# Tuning a nanobody against a peptidylprolyl isomerase

The surface this nanobody covers on its target, a peptidylprolyl isomerase, is a largely aromatic pocket built from strands, helices and loops, with a hydrophobic patch beside it and polar and charged side chains around the rim.

Target sequence: MKLTYILLICAFVAASAASDPKVKIGIKKRVENCTRKAKGGDLVHVHYRGALQDGTEFDSSYSRGTPFSFTLGARQVIKGWDQGILGMCEGEQRKLTIPPELGYGASGAGGGKIPPNAVLVFDTELVKIEPRSGSEEL

Starting nanobody (VHH, 113 residues): DVQLVESGGGLVQPGGSLRLSCAASESFSIMDLMAWYRQGPGEQRELVAVISSVGYTQYADSVKGRFTISRDNAKNMVYLLMSNLRPEDTAVYYCNRFEHGPWGQGTQVTVSS

Predicted complex (target, then binder):
Amino acid sequence: MKLTYILLICAFVAASAASDPKVKIGIKKRVENCTRKAKGGDLVHVHYRGALQDGTEFDSSYSRGTPFSFTLGARQVIKGWDQGILGMCEGEQRKLTIPPELGYGASGAGGGKIPPNAVLVFDTELVKIEPRSGSEEL
Amino acid sequence: DVQLVESGGGLVQPGGSLRLSCAASESFSIMDLMAWYRQGPGEQRELVAVISSVGYTQYADSVKGRFTISRDNAKNMVYLLMSNLRPEDTAVYYCNRFEHGPWGQGTQVTVSS
């Protein structure tokens, strides 16, 4: 006579959609007494160095001698930049570690300089903020 | 510095189409934002369209639904397909990196019946 009931404990693993990809932000240089932080719609001027996770550099604004300019929060750059530059003070420096979902994804970029599904590492320096309303000027 | 040469302009009737081309003298940077601008008679130069290095596009409200910006990074080309052209689209069209100079000669687009 066997009366062995195995109680199946339903350990529900909650589907972890909570791990939506996020930019990892490291502050490299803080700015004391920051009175203006970069916000959506601002025209921002950023010096950067971009590298793969193994340290291979694929791009740099420093070698060109001029900052790269774009409208923040307007999807003019990869998603990881719109997230990672938001809230920077002028003169602040950040290290951005960008998962491929917030970078160039499965397609890669630059004729193979950025392979498919690459994690990107950017050193960024916010040189200047030009406040703008973002409407008719794009 | 990168040299940009615009071409493909001309005279066209209202409702017509044109495709503008922009040839770069060297490869675009991975981060380069490319843009088309235009300057009508007696007007300031205005931004028309922007394309990011990953193909995201943005347009001035006046051209949405009629113009399409594209780029071919392998050929160092940027394009502007203009459809359903109107007289107010008459301008010299310029290609450049977003918020950079210097400017090329541009290409004239004239929409006239």
């Amino acid at each position: 006579m066997k009366l062995t009931y195995i109680l199946l404990i339903c350990a529900f693993v909650a589907a972890s959609a909570a791990s939506d990809p996020k930019v990892k932000i490291g502050i490299k240089k803080r700015v004391e007494n920051c009175t203006r932080k970069a916000k959506g719609g601002d025209l921002v001027h950023v010096h950067y160095r971009g590298a793969l996770q193994d340290g291979t550099e694929f791009d740099s604004s420093y070698s060109r001698g001029t900052p790269f300019s774009f409208t923040l929060g307007a999807r003019q750059v990869i998603k990881g930049w719109d997230q990672g530059i938001l809230g920077m003070c002028e003169g602040e420096q950040r290290k951005l570690t960008i998962p491929p979902e917030l970078g160039y994804g499965a397609s890669g970029a630059g004729g193979g300089k950025i392979p498919p599904n690459a994690v990107l590492v950017f050193d960024t320096e916010l040189v200047k903020i030009e406040p703008r309303s973002g409407s008719e000027e794009l | 510095d990168v040299q940009l040469v615009e071409s493909g302009g001309g005279l066209v009737q209202p409702g017509g189409s044109l495709r503008l081309s922009c040839a770069a003298s060297e490869s675009f940077s991975i981060m380069d934002l490319m843009a088309w601008y235009r300057q009508g008679p007696g007007e300031q130069r205005e931004l028309v369209a922007v394309i990011s290095s990953v193909g995201y596009t943005q347009y001035a409200d006046s051209v949405k639904g009629r113009f399409t910006i594209s780029r071919d990074n392998a050929k160092n080309m940027v394009y502007l397909l203009m459809s359903n052209l109107r007289p107010e689209d008459t301008a010299v069209y310029y290609c450049n990196r977003f918020e950079h100079g210097p400017w090329g000669q541009g290409t004239q687009v004239t929409v006239s019946s």

All structures and binding effects here are inferred by computation, not measured. Numbering runs sequentially along each chain and follows no antibody scheme.

In the starting model, binder M31 of CDR1 sits among target Y48, F68, V77, W81 and F122, with binder I30 and L33 covering the surfaces on either side. CDR2 meets target Q76 and Y104, while CDR3 reaches target L43, F70 and Q76. Each mutant is built on and compared with the current lead, initially this starting design.

## 1. I30L

Computed for I30L: weaker binding to the target. Binder I30 rests against target F58, Y104, G110 and I114. Leucine keeps F58 and I114 and adds target A109 and D59, including a backbone hydrogen bond to D59, but gives up Y104 and G110. Binder S52 also leaves target Q76. The new contacts apparently fail to repay those losses, so I30 stays.

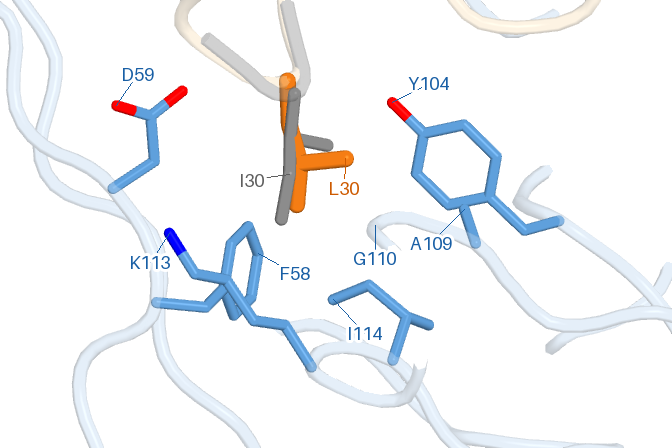
I30L near target F58, D59, Y104 and I114, with the old side chain gray, the new one orange and target residues blue. Only one of the repeated predictions is pictured each time, with dashes for its possible hydrogen bonds; a bond that most other predictions lack is treated as absent in the text.

## 2. I30F

Predicted affinity for I30F: compromised. Isoleucine has a defined seat between target F58, Y104 and I114, whereas the phenylalanine mutant cannot be placed reliably. A rigid ring may be too bulky for this part of the pocket.

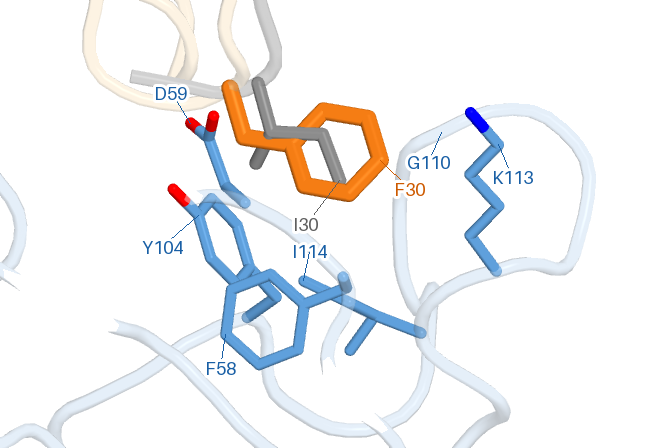
I30F with target F58, Y104, G110 and I114.

## 3. L33V/F98I

Against the current lead, L33V/F98I is predicted to lose heavily on binding. Binder L33 in CDR1 and F98 in CDR3 both lean on target F70 and Q76, and L33 also meets target F68. The mutant has no dependable bound model. Shrinking both side chains could leave their shared patch underfilled, though their effects cannot be separated.

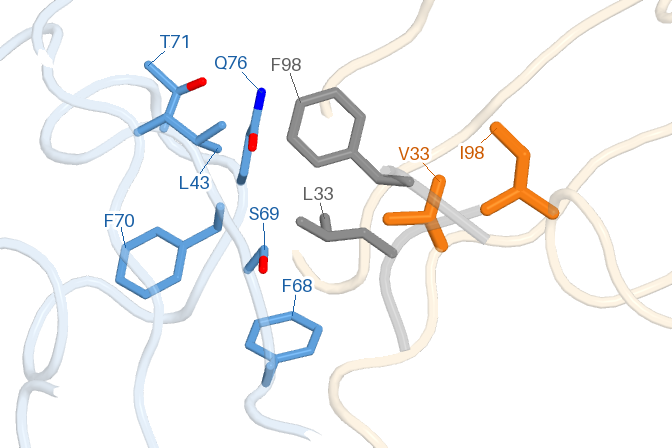
L33V/F98I beside target L43, F68, F70 and Q76.

## 4. Y56F

Y56F is modelled as roughly neutral for binding. Binder Y56 in CDR2 only grazes target R75 and K79, while phenylalanine settles against R75. The hydroxyl seems to contribute little, and with no clear gain the lead keeps tyrosine.

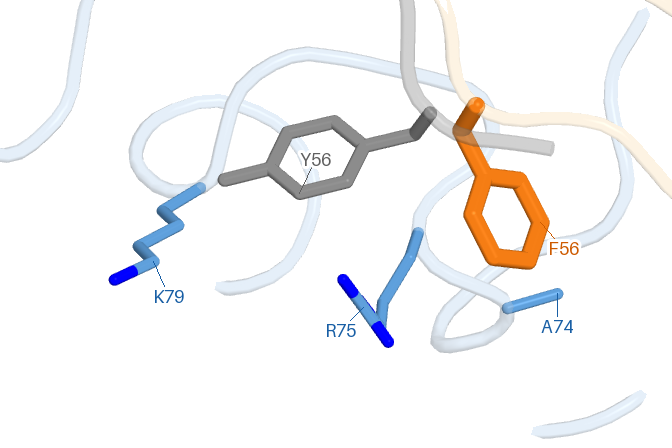
Y56F near target A74, R75 and K79.

## 5. S52E/Y56D

For the S52E/Y56D mutant, predicted binding is far weaker than that of the current lead. In CDR2, S52 originally touches target Q76, and Y56 lies near target R75 and K79. Acids might seem to suit those basic neighbors, yet no reliable arrangement emerges. Crowding at position 52, the cost of burying charge or loss of the ring could each contribute.

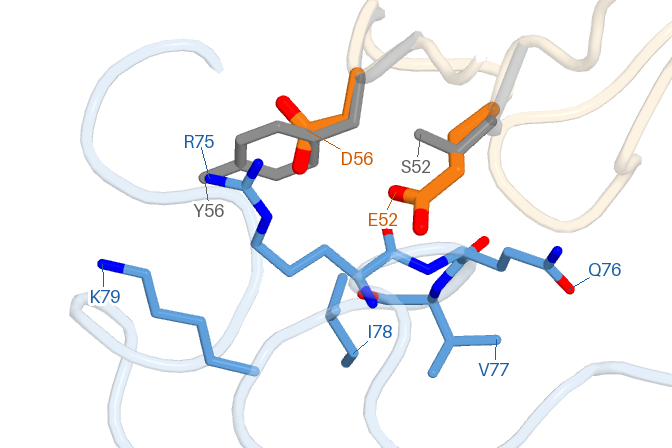
S52E/Y56D laid onto the earlier design's pose, near target R75, Q76 and K79.

## 6. S29I/Y59E

Computed for S29I/Y59E: weaker binding. Binder S29 in CDR1 hydrogen-bonds to target D59 and R64, but isoleucine has no hydroxyl and merely rests against R64. In CDR2, glutamate loses Y59's faint touch on target L138.

The nanobody also shifts, making some new contacts while its M31 and L33 lose target F68. The missing hydrogen bonds are a plausible cause, although neither substitution is tested alone.

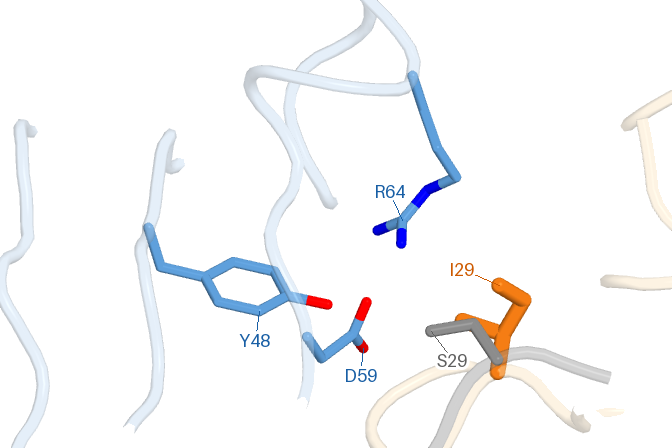
S29I with target Y48, D59 and R64.

## 7. S29E/Q58M

Expected affinity for S29E/Q58M: severely compromised. In the lead, S29 hydrogen-bonds to target D59 and R64, and CDR2's Q58 to target Q76 and the A74 backbone. The mutant's placement is uncertain, leaving only chemical inference: methionine cannot reproduce glutamine's bonds, and glutamate may be repelled by target D59.

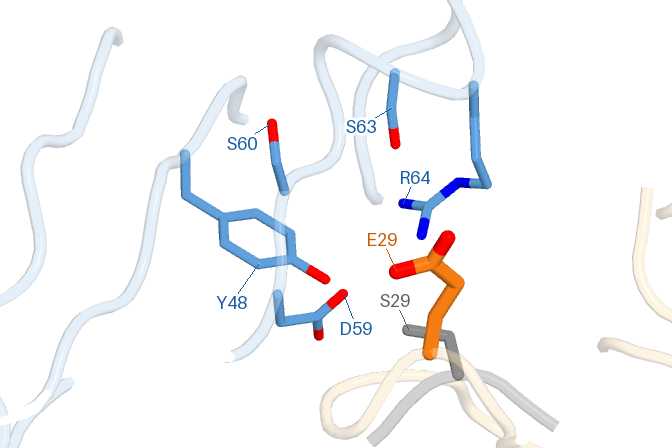
S29E near target D59, S60, S63 and R64.

## 8. I30V/Y59H

Against the current lead, I30V/Y59H is predicted to win on binding. Valine keeps target F58 and I114, loses G110, adds D59 and A109, and now engages Y104 through a backbone hydrogen bond. Binder H59 makes no lasting contact, where tyrosine brushed target L138.

Given the leucine and phenylalanine results, a compact, beta-branched residue may fit position 30 best, but Y59H could share the credit. Both substitutions are carried forward.

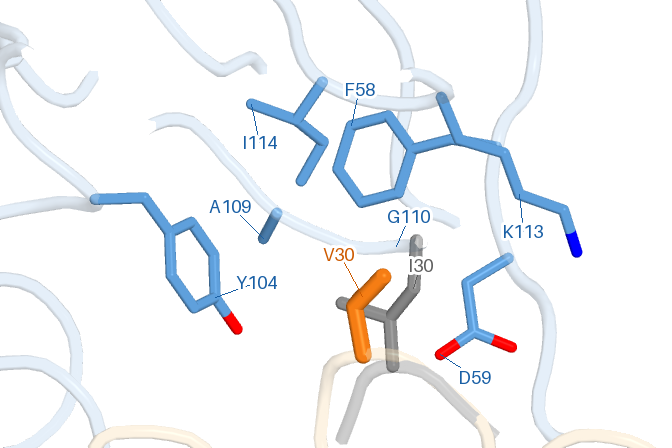
I30V among target F58, D59, Y104, A109 and I114.

## 9. V30I/F98L

V30I/F98L is computed to be strongly unfavorable for binding. The lead has V30 seated by target F58 and Y104, and F98 against target F70, while the mutant yields no trustworthy geometry. Since the starting design accommodates I30, suspicion falls on losing the ring at position 98, but this pair does not isolate that effect.

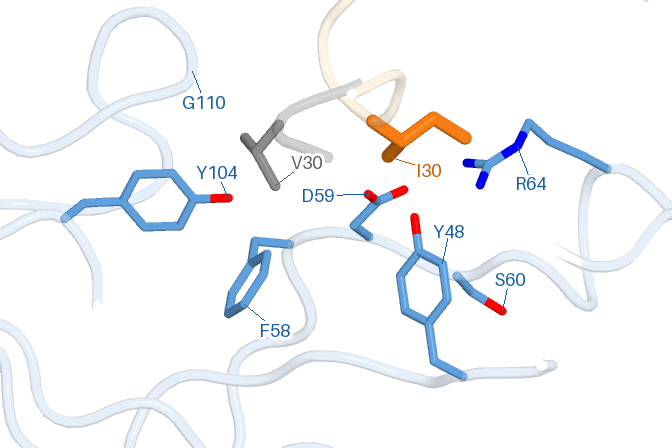
V30I laid onto the earlier design's pose, with target F58, D59, Y104 and G110.

## 10. Y56W

With Y56W, modelled binding is far weaker than that of the current lead. Binder Y56 now lies against target R75, and tryptophan reaches Q76 as well. However, the nanobody shifts: its L33 loses target F70 and Q76, and its V54 loses target Y104, while binder S27 and V30 gain contacts. The larger ring seems to gain local contact at the expense of the overall fit.

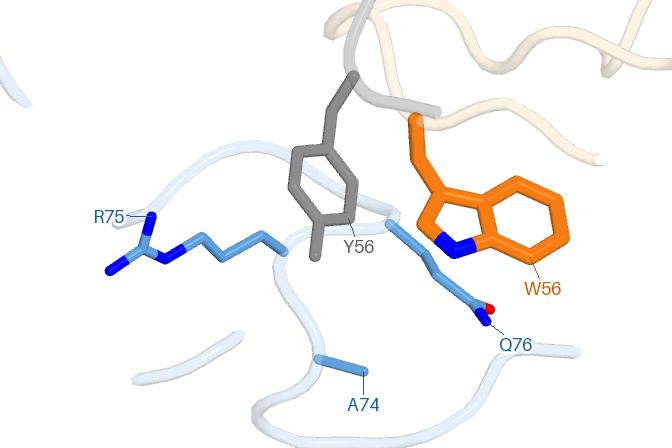
Y56W beside target A74, R75 and Q76.

## 11. D32M

Computed for D32M: much weaker binding. Binder D32 in CDR1 only skims target F68, and the methionine mutant cannot be positioned with confidence. The contacts do not explain so large a loss. Aspartate may help shape the loop that presents its hydrophobic neighbors.

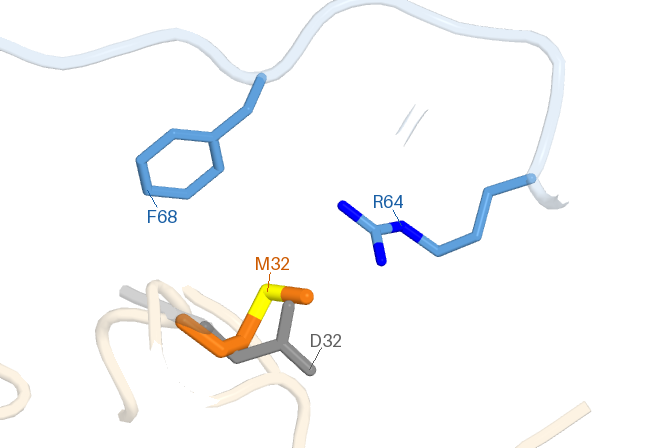
D32M near target R64 and F68.

## 12. S29D/S52V

Predicted affinity for S29D/S52V: greatly reduced. Binder S29 hydrogen-bonds to target D59 and binder S52 sits against target Q76, but the replacements have no reliable placement. Aspartate would put one acid beside another, and valine could crowd Q76. Either or both may be responsible.

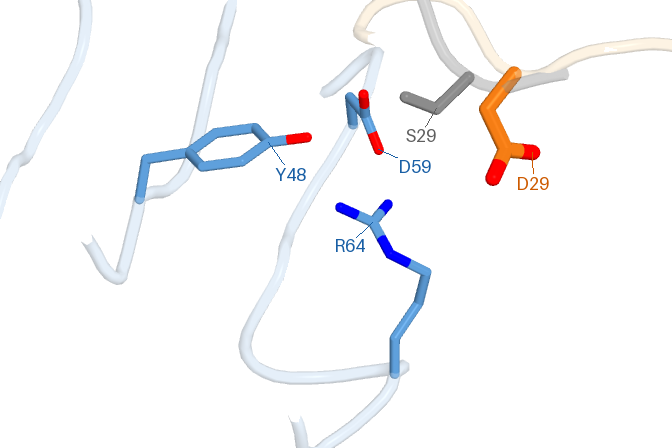
S29D with target Y48, D59 and R64.

## 13. M31G

Against the current lead, M31G is expected to lose on binding by a wide margin. Methionine's flexible, nonpolar side chain fits among target Y48, F68, V77, W81 and F122. With glycine, no convincing complex is modelled. The substitution presumably empties the pocket and may loosen CDR1 too, which suggests that M31 is an anchor.

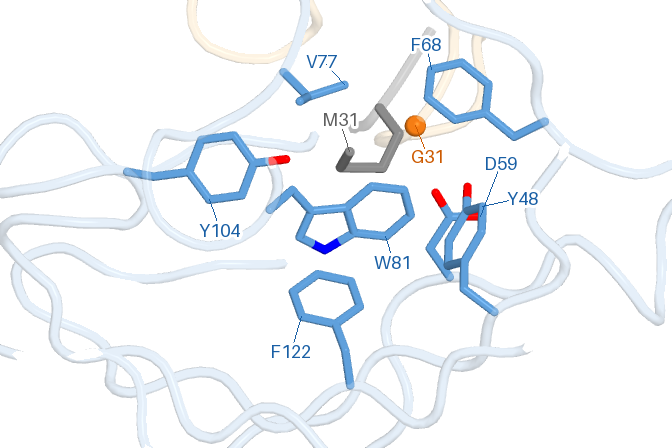
M31G among target Y48, F68, V77, W81 and F122.

## 14. F98V

F98V is predicted to be highly unfavorable for binding. Binder F98 lies against target F70, whereas valine holds no stable contact. Binder E99 also loses target L43, and binder Q58 loses its hydrogen bond to target Q76. New contacts from binder S53, V54 and N73 apparently cannot compensate. This single substitution supports a need for phenylalanine's reach or aromatic face.

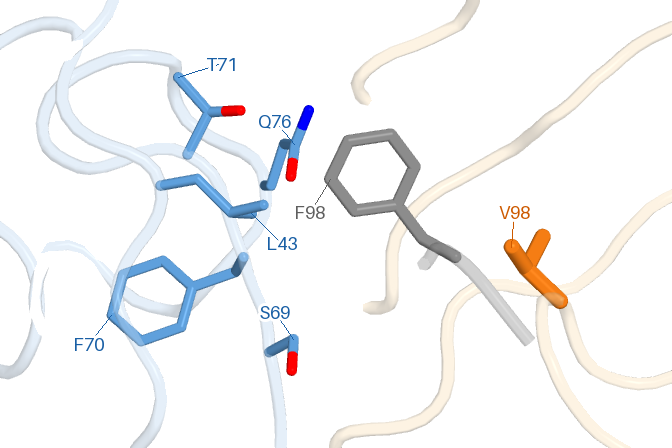
F98V near target L43, F70 and Q76.

## 15. L33F

For the L33F mutant, computed binding is weaker than that of the current lead. Leucine spans target F68, F70 and Q76, but phenylalanine loses F70 as the nanobody moves. Despite gains at binder V30, V50 and S52, binder F98 also leaves target F70, and binder V54 and Q58 lose links to target Y104 and Q76, respectively. The ring is probably too large for the existing fit.

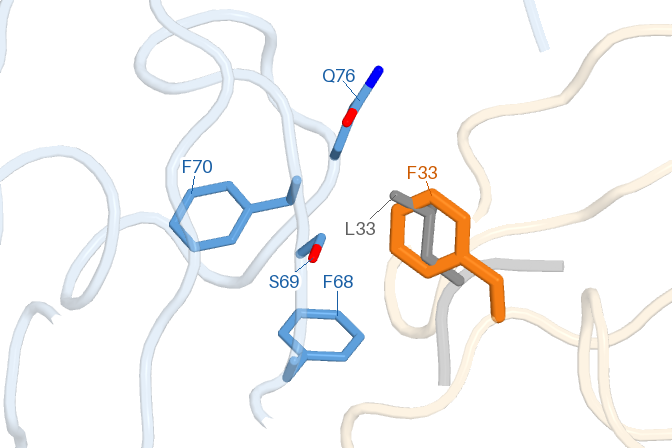
L33F beside target F68, F70 and Q76.

## 16. L33I

Computed for L33I: tighter binding to the target. Isoleucine keeps leucine's contacts with target F68, F70 and Q76. Binder F98 gains contact with Q76, although binder Q58 loses its hydrogen bond to that residue. Changing the branching at the same volume may let positions 33 and 98 fit their shared patch more snugly. L33I joins the lead.

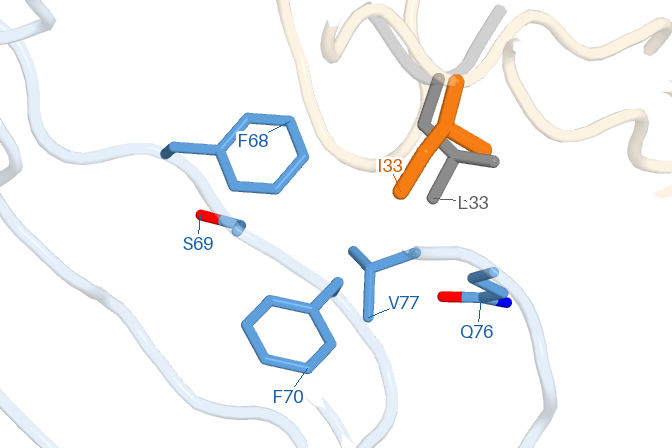
L33I beside target F68, F70, Q76 and V77.

## 17. V54Q

Predicted affinity for V54Q: improved. Binder V54 in CDR2 touches target Y104. Glutamine preserves that contact and adds a hydrogen bond to the backbone of target G103. Its longer side chain and amide tip appear to suit a spot where an aromatic ring adjoins accessible backbone. V54Q is carried forward.

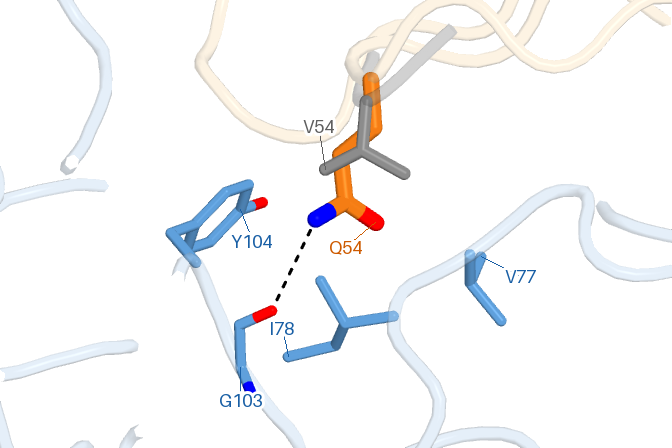
V54Q with target I78, G103 and Y104.

## 18. H59M/H100D

Against the current lead, H59M/H100D is predicted to lose badly on binding. Binder H59 in CDR2 and H100 in CDR3 make only glancing contact with target L138 and T66, respectively, and neither replacement engages the target consistently. Such small contact changes do not explain the loss, which might involve loop shape or charge. Neither substitution is kept.

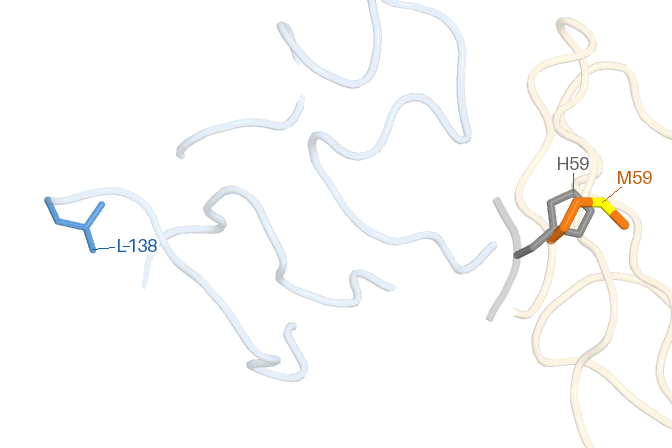
H59M with target L138.

## The final design

The best design is mutant 17, which carries I30V/L33I/V54Q/Y59H. It is predicted to bind far better than the starting nanobody, and its interface is modelled with confidence.

Final sequence: DVQLVESGGGLVQPGGSLRLSCAASESFSVMDIMAWYRQGPGEQRELVAVISSQGYTQHADSVKGRFTISRDNAKNMVYLLMSNLRPEDTAVYYCNRFEHGPWGQGTQVTVSS

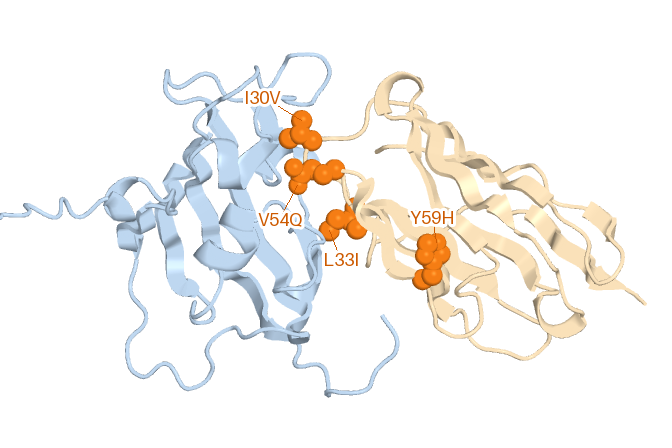
The whole final complex, with the target pale blue, the binder pale orange and the side chains that differ from the start as orange spheres.

## What this target wants from a binder

The predictions favor a closely sized hydrophobic cluster in CDR1. Methionine at 31 fills the aromatic pocket, isoleucine at 33 spans target F68, F70 and Q76, and compact valine at 30 sits by target F58 and Y104, though its gain is seen only alongside Y59H. In CDR3, phenylalanine at 98 extends the cluster over target L43, F70 and Q76.

Around the rim, they favor well-placed polar groups: serine at 29 for target D59 and glutamine at 54 for the target G103 backbone. Tyrosine or phenylalanine at 56 suits target R75. The final model also has a salt bridge from binder E99 to target R132, which no substitution tests.

They disfavor larger rings at binder positions 30, 33 and 56, leucine at 30, trimming M31 or F98, and methionine in place of D32. Every mutant that introduces an acid also fares worse, although each carries two substitutions, so charge alone cannot be blamed. Overall, the predictions favor keeping the anchors, adjusting their neighbors by small changes of shape, and adding hydrogen bonds where the existing packing can be preserved.